# Side-chain swaps in a minibinder against a pentapeptide repeat protein

The target is a pentapeptide repeat-containing protein from an Acidobacteriota bacterium, or possibly one domain of it.

Target sequence: MLVVEINSYEIEPGAYLKGANLKGAYLFRVNLTRVNLEGANLQGANLTGAYLTGAYLTGANLTRANLEGAHLFRANLTGADLTFMSLTRANLTRANLTRANLEGANLTWANLTRANLTRANLEGTYLTGANLTGANLKGMGADEGTIWPEGLDLEAAGVTFD

Starting binder sequence: DSPGDPVQYLRLTREDTGKVYLYKLTTRPDGTVSARYLRMIDADGRSTDLADFPDSGLVVEFPAGTAFAELVRRLEAVNDELDQ

Modelled complex:
């Protein structure tokens, strides 16, 4: 049996990595299903294609990280800092993004079906081609820099610009 | 290795032998990764390492987009060669 560690943190599904310092880590297509990364520093990490289904990322710092194509089904990203990061083509189906900061993030073609985006910051967020079917956008913030998917009925989706 | 490239230390522990293999991973801006072998620590805690010098040592190169599991598997093959 092989134990794999990065900077003394065990890298495996279900690992307990709360508060871990994984800044800039190379985690391309890693399997971290149901991992606990609460409050972890993942700034600039390469998580392209990573398996993060059901992961706990509450309050994690993912600023400028790359999660392109990542599998985030039912992941908990409550209060995460996702500024200027990439989630292009990511599967965020049923993910919890309550109060997440997505300012400047790229969610082009992301699947946000039934995602919870209540009170999320979407200022300057790129959502071109994203699927927001059934997403909850109550209380989210957006601005003129927010790029919405074509054909989205913002009124029917509950989006208001206050 | 370029100054400012992301650096992380990879620790591969074989539970059956107790051996621990340590690598320094450097990710370059183009997405390629180098893994420099640092040392092996045996079950008794004894360390074996290459001399710490900047232009030598065992380094394994990985193309951009190498999955983490593939990187680990290839380094495990290197570890097998080191064990002889």

All structures and changes in binding described here are computed predictions, not experimental observations.

## T to I at position 66

The binder's loop residue T66 hydrogen-bonds through its backbone to target Y26. The calculation is indifferent to a swap to isoleucine, so the starting design stays. I66 keeps the bond, which needs no particular side chain, and adds packing against Y26 to no evident benefit.

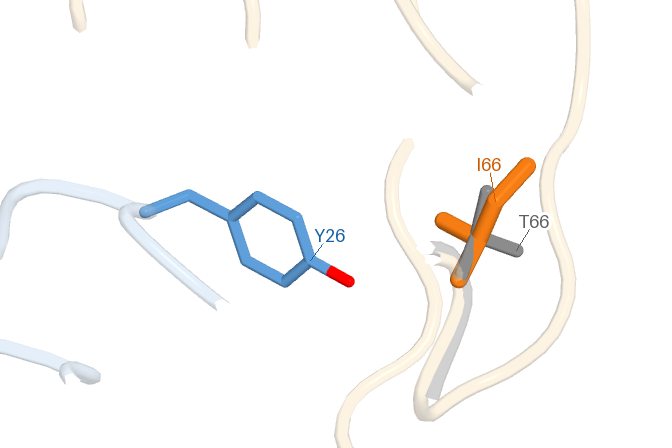
T to I at position 66 beside target Y26, with the old side chain gray, the new one orange and the target blue. In every panel, a dashed line is a polar contact in that particular model; the text goes by what most predictions agree on, which may be fewer bonds.

## P to E at position 6 and E to V at position 15

Binder P6, on the first strand, only grazes target G24, while E15, in a loop, pairs backbones with target M1 and rests against M1 and V3. The calculation favors the double swap, which becomes the best design so far. E6 now packs against G24, V15 keeps the M1 contacts but leaves V3, and binder Q8 gains contact with target N7. A closer fit along the strand may be responsible, but neither swap can be credited alone.

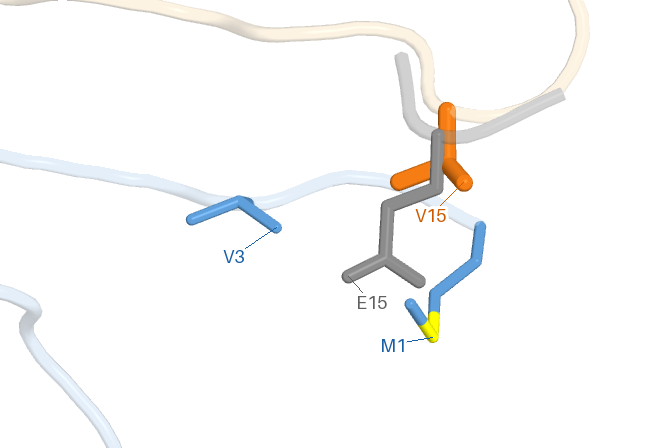
E to V at position 15, with target M1 and V3.

## R to W at position 11

On the binder's first strand, R11 pairs backbones with target E5, lies against it and forms a salt bridge to it. Tryptophan here is strongly disfavored and is dropped. W11 retains the backbone bond and packing and also reaches target N7 and S8, so the cost probably comes from the lost charge or the bulky ring.

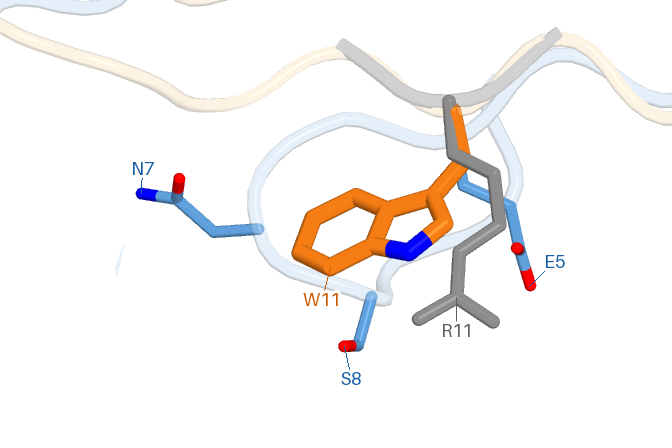
R to W at position 11, with target E5, N7 and S8.

## A to L at position 67 and F to Y at position 68

Binder A67 touches target R29. Its neighbor F68, on the first helix, sits among target V4, I6, Y26 and V30 and shares a backbone hydrogen bond with F28. This design is heavily disfavored by the calculation and set aside. It cannot be placed reliably on the target, so its contacts are unknown. A hydroxyl may suit that hydrophobic patch poorly, though the larger leucine could also be at fault.

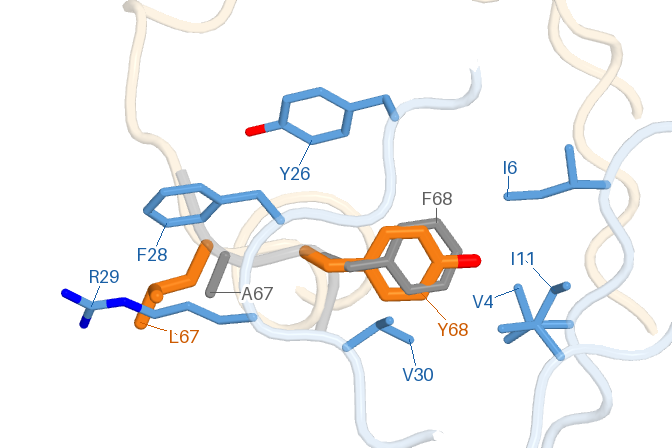
A to L at position 67 and F to Y at position 68, with target V4, I6, I11, Y26, F28, R29 and V30.

## T to Y at position 13 and R to L at position 14

The backbone of binder T13 bonds to that of target V3, while R14 merely brushes target M1 and L2. The calculation strongly disfavors the pair, and neither is kept. Y13 holds the bond and adds packing on V3, L14 remains marginal, and binder D16 gains a hydrogen bond to the M1 backbone. These contacts do not explain the loss.

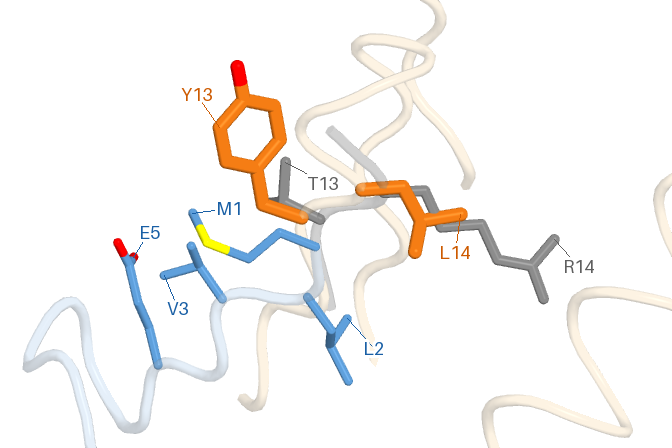
T to Y at position 13 and R to L at position 14, with target M1, L2, V3 and E5.

## Q to N at position 8

Binder Q8 lies against target I6, N7 and A25 and hydrogen-bonds to the backbone of G24. Asparagine, one methylene shorter, is favored and joins the best design so far. N8 keeps the packing but bonds instead to the backbones of target K23 and A25, and binder F68 gains contact with target I11. The shorter amide seems better placed to meet this target loop.

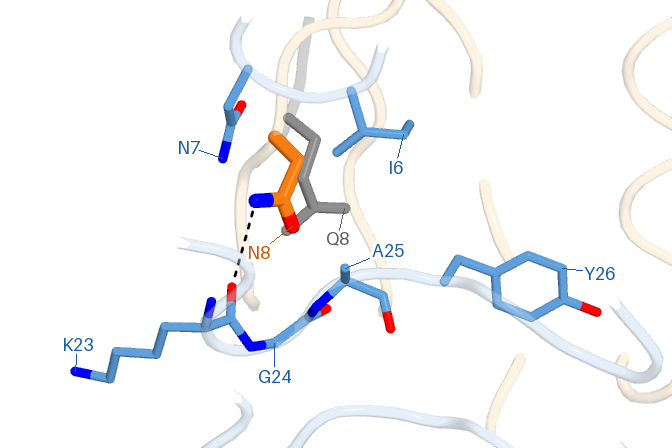
Q to N at position 8, with target I6, N7 and K23 through Y26.

## A to S at position 51

A51 sits in a binder loop with no lasting contact to the target. Serine is neither favored nor disfavored, and alanine stays. S51 makes no steady contact either, which probably explains the indifference.

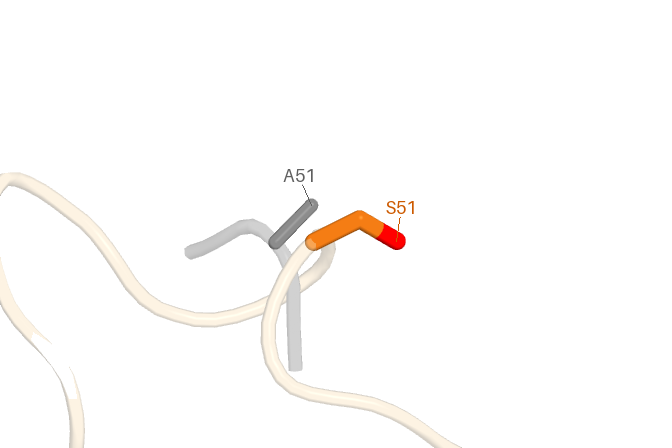
A to S at position 51, with no target residue near enough to draw.

## Y to D at position 9

Binder Y9 hydrogen-bonds to target N7 through its own main chain. The calculation favors aspartate, and the swap is carried forward. D9 makes the same bonds, while binder F68 loses its contact with target I11. The contacts leave the gain unexplained, though they suggest that the aromatic ring is dispensable.

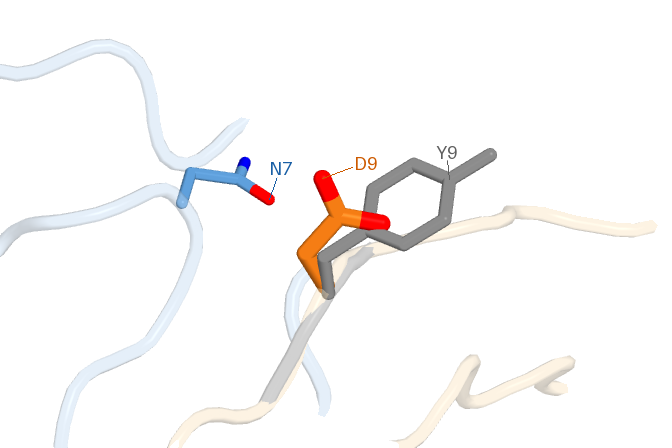
Y to D at position 9, with target N7.

## D to E at position 16

The binder's loop residue D16 makes only glancing contact with target M1. Lengthening it to glutamate leaves the prediction about level, so the swap is not adopted. E16 has no persistent target contact, consistent with a position at the fringe of the interface.

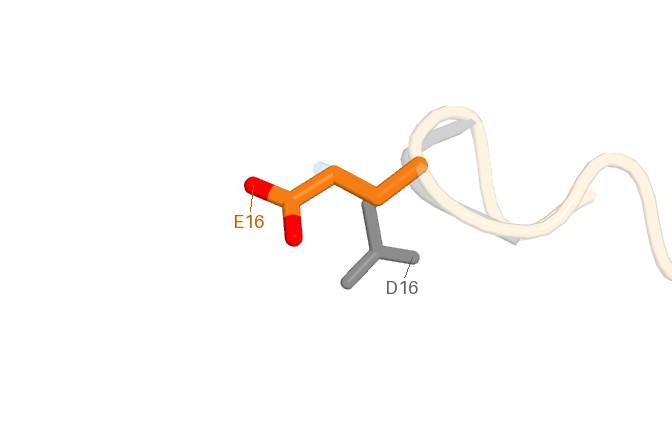
D to E at position 16, with no target residue close enough to show.

## V to E at position 72

From the binder's first helix, V72 presses against target V4. Glutamate is disfavored by the calculation, and valine is retained. E72 still reaches V4, but a carboxylate beside a hydrophobic side chain probably pays a price for shedding water.

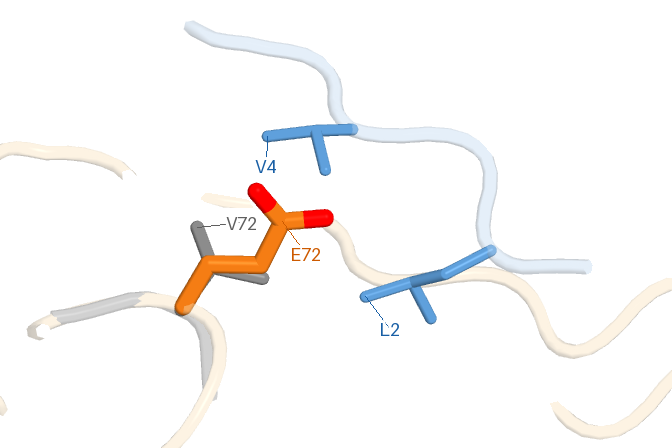
V to E at position 72, with target L2 and V4.

## R to M at position 11 and F to L at position 68

In the best design so far, R11 has its backbone bond and packing with target E5, though no salt bridge, and binder F68 covers target V4, I6, Y26 and V30. The combined swap is disfavored and discarded. M11 keeps the E5 contacts, L68 keeps the backbone bond to target F28 but no longer reaches V4, and binder N8 loses its bond to target K23. Leucine may underfill the patch, although its effect cannot be separated from that of methionine.

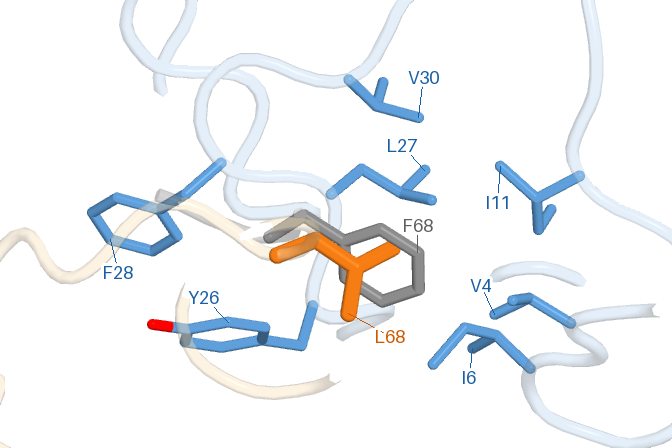
F to L at position 68, with target V4, I6, I11, Y26, L27, F28 and V30.

## R to M at position 14

Binder R14, which just skims target M1 and L2, is now swapped alone. The calculation disfavors methionine, so arginine remains. M14 touches the same residues just as lightly, and binder F68 regains target I11, so the contacts offer no clear cause. Arginine may instead matter through its charge or by supporting the binder's own strand.

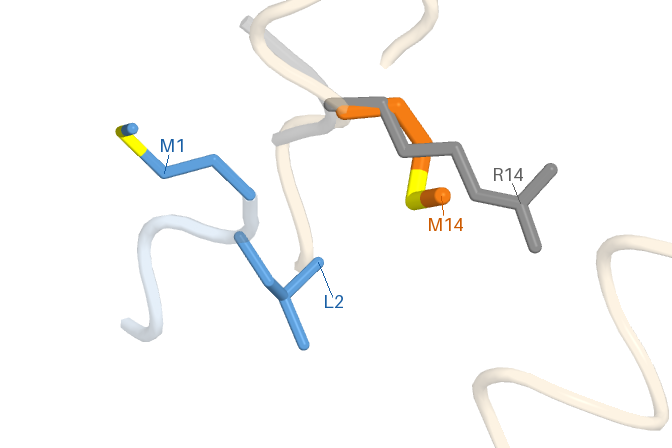
R to M at position 14, with target M1 and L2.

## V to S at position 33

V33, on the binder's third strand, leans on target Y26. The serine design is disfavored and goes no further. S33 has no stable target contact, and binder N8 loses its packing on target A25, although binder F68 picks up target I11. A polar hydroxyl is probably a poor substitute for nonpolar surface beside the Y26 ring.

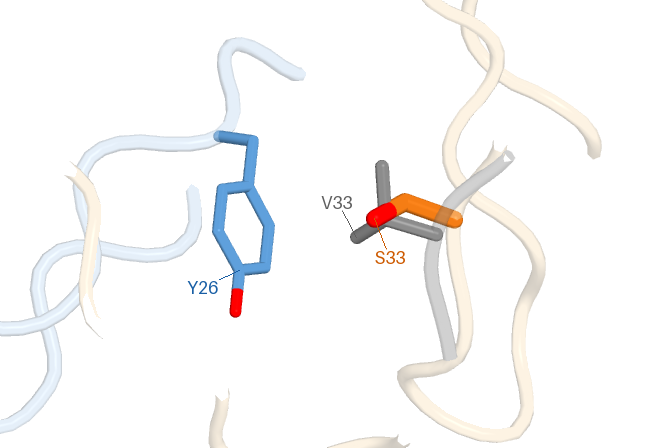
V to S at position 33, with target Y26.

## R to A at position 14 and L to K at position 71

Binder R14 lies at the edge of target M1 and L2, and binder L71, on the first helix, packs against target Y26. Together these swaps are strongly disfavored, and both are dropped. No dependable binding arrangement emerges. Lysine may disrupt the hydrophobic packing around Y26, but replacing R14 has been costly on its own and could contribute here.

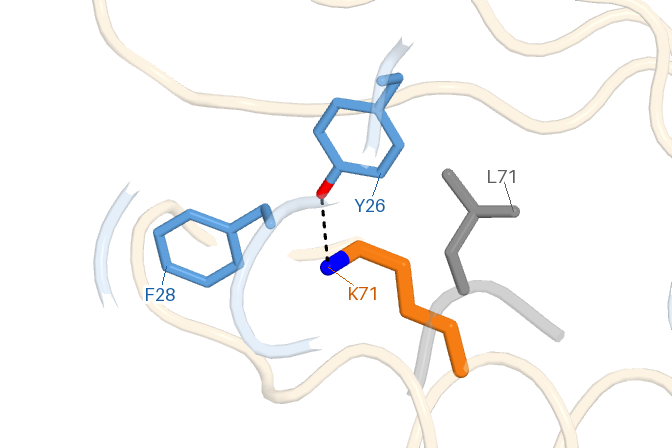
L to K at position 71, with target Y26 and F28.

## L to W at position 12 and E to Y at position 76

Binder L12 rests on target L2 and V4, and binder E76 meets L2 from the helix. The calculation disfavors this aromatic pair by a wide margin, leaving the best design so far unchanged. Both new residues keep their predecessors' partners, while binder L10 gains target I6 and binder N8 loses its packing on target N7. The larger rings may crowd the space between strand and helix.

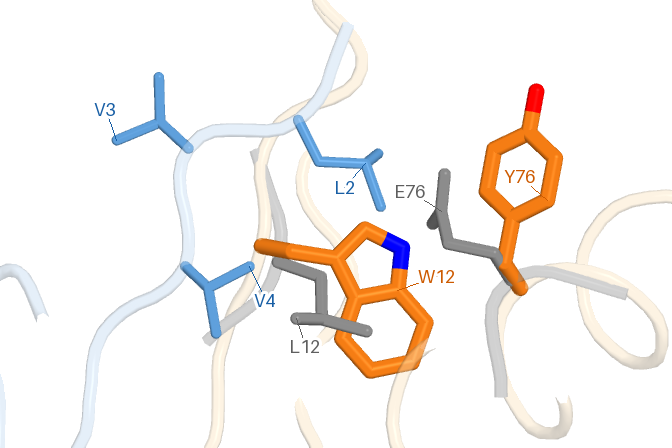
L to W at position 12 and E to Y at position 76, with target L2, V3 and V4.

## V to A at position 33

Binder V33, in contact with target Y26, is this time trimmed to alanine. The calculation shows no real preference, and valine stays. A33 still touches Y26, binder T27 now packs on Y26 and bonds to the target G24 backbone, and binder F68 reaches target I11. Compared with serine, this suggests that nonpolar contact matters more than size here, perhaps with T27 compensating.

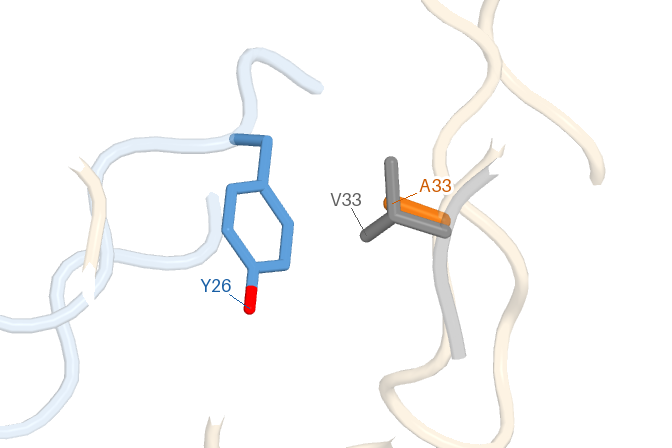
V to A at position 33, with target Y26.

## N to L at position 8

Binder N8 nestles against target I6, N7 and A25 and hydrogen-bonds to the K23 backbone. Leucine, similar in size, is sharply disfavored and not kept. L8 preserves the packing, and binder T27 gains contact with target Y26, but the hydrogen bond is gone. Since glutamine and asparagine both bond to this loop, a polar group appears important here.

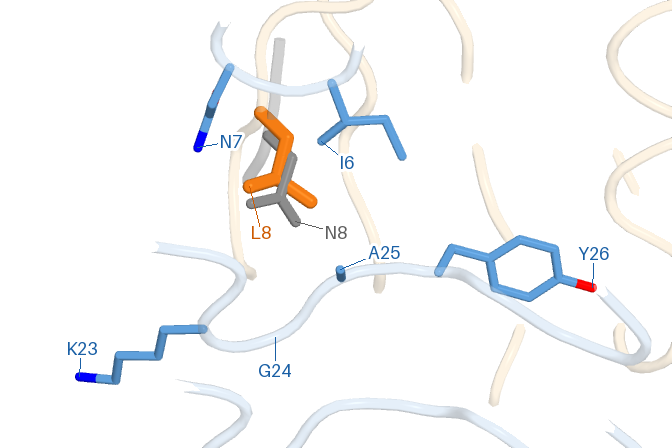
N to L at position 8, with target I6, N7 and K23 through Y26.

## The final design and what the target wants

The best design overall carries P to E at position 6, Q to N at position 8, Y to D at position 9 and E to V at position 15. The calculation strongly favors it over the start and predicts its interface with confidence, including a salt bridge from binder E6 to target K23.

Final binder sequence: DSPGDEVNDLRLTRVDTGKVYLYKLTTRPDGTVSARYLRMIDADGRSTDLADFPDSGLVVEFPAGTAFAELVRRLEAVNDELDQ

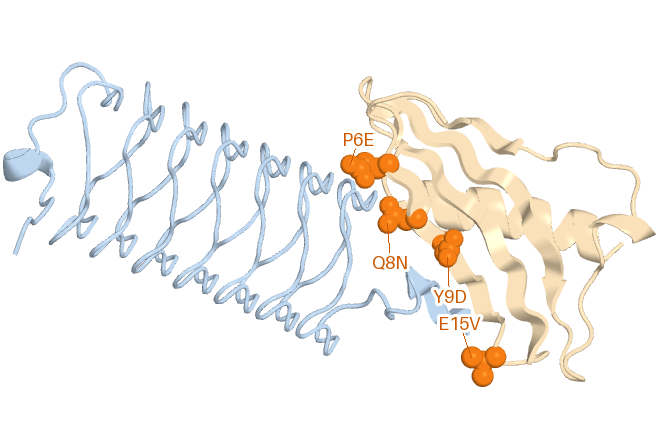
The final complex, with the target pale blue, the binder pale orange and the side chains that differ from the start as orange spheres.

The predictions favor a binder that pairs with the target's N-terminal strand and its flanks, using the backbones of positions 9, 11, 13 and 15 to meet target N7, E5, V3 and M1. Along this stretch they prefer a short amide at position 8 that bonds to the target's loop backbone, aspartate over tyrosine at 9, and arginine at 11 and 14. Glutamate at 6 and valine at 15 are favored as a pair.

Hydrophobic packing completes the modelled interface. Binder F68 spans target V4, I6, Y26 and V30, binder L12 and V72 cover target V4, and binder L71 and a small nonpolar residue at 33 meet target Y26. The predictions argue against serine at 33, a negative charge at 72, leucine at 8 and tryptophan at 11. Paired swaps also counsel caution, less specifically, about replacing F68, charging position 71 or adding bulk at 12, 13, 67 and 76. The swaps tried at loop positions 16, 51 and 66 make little predicted difference.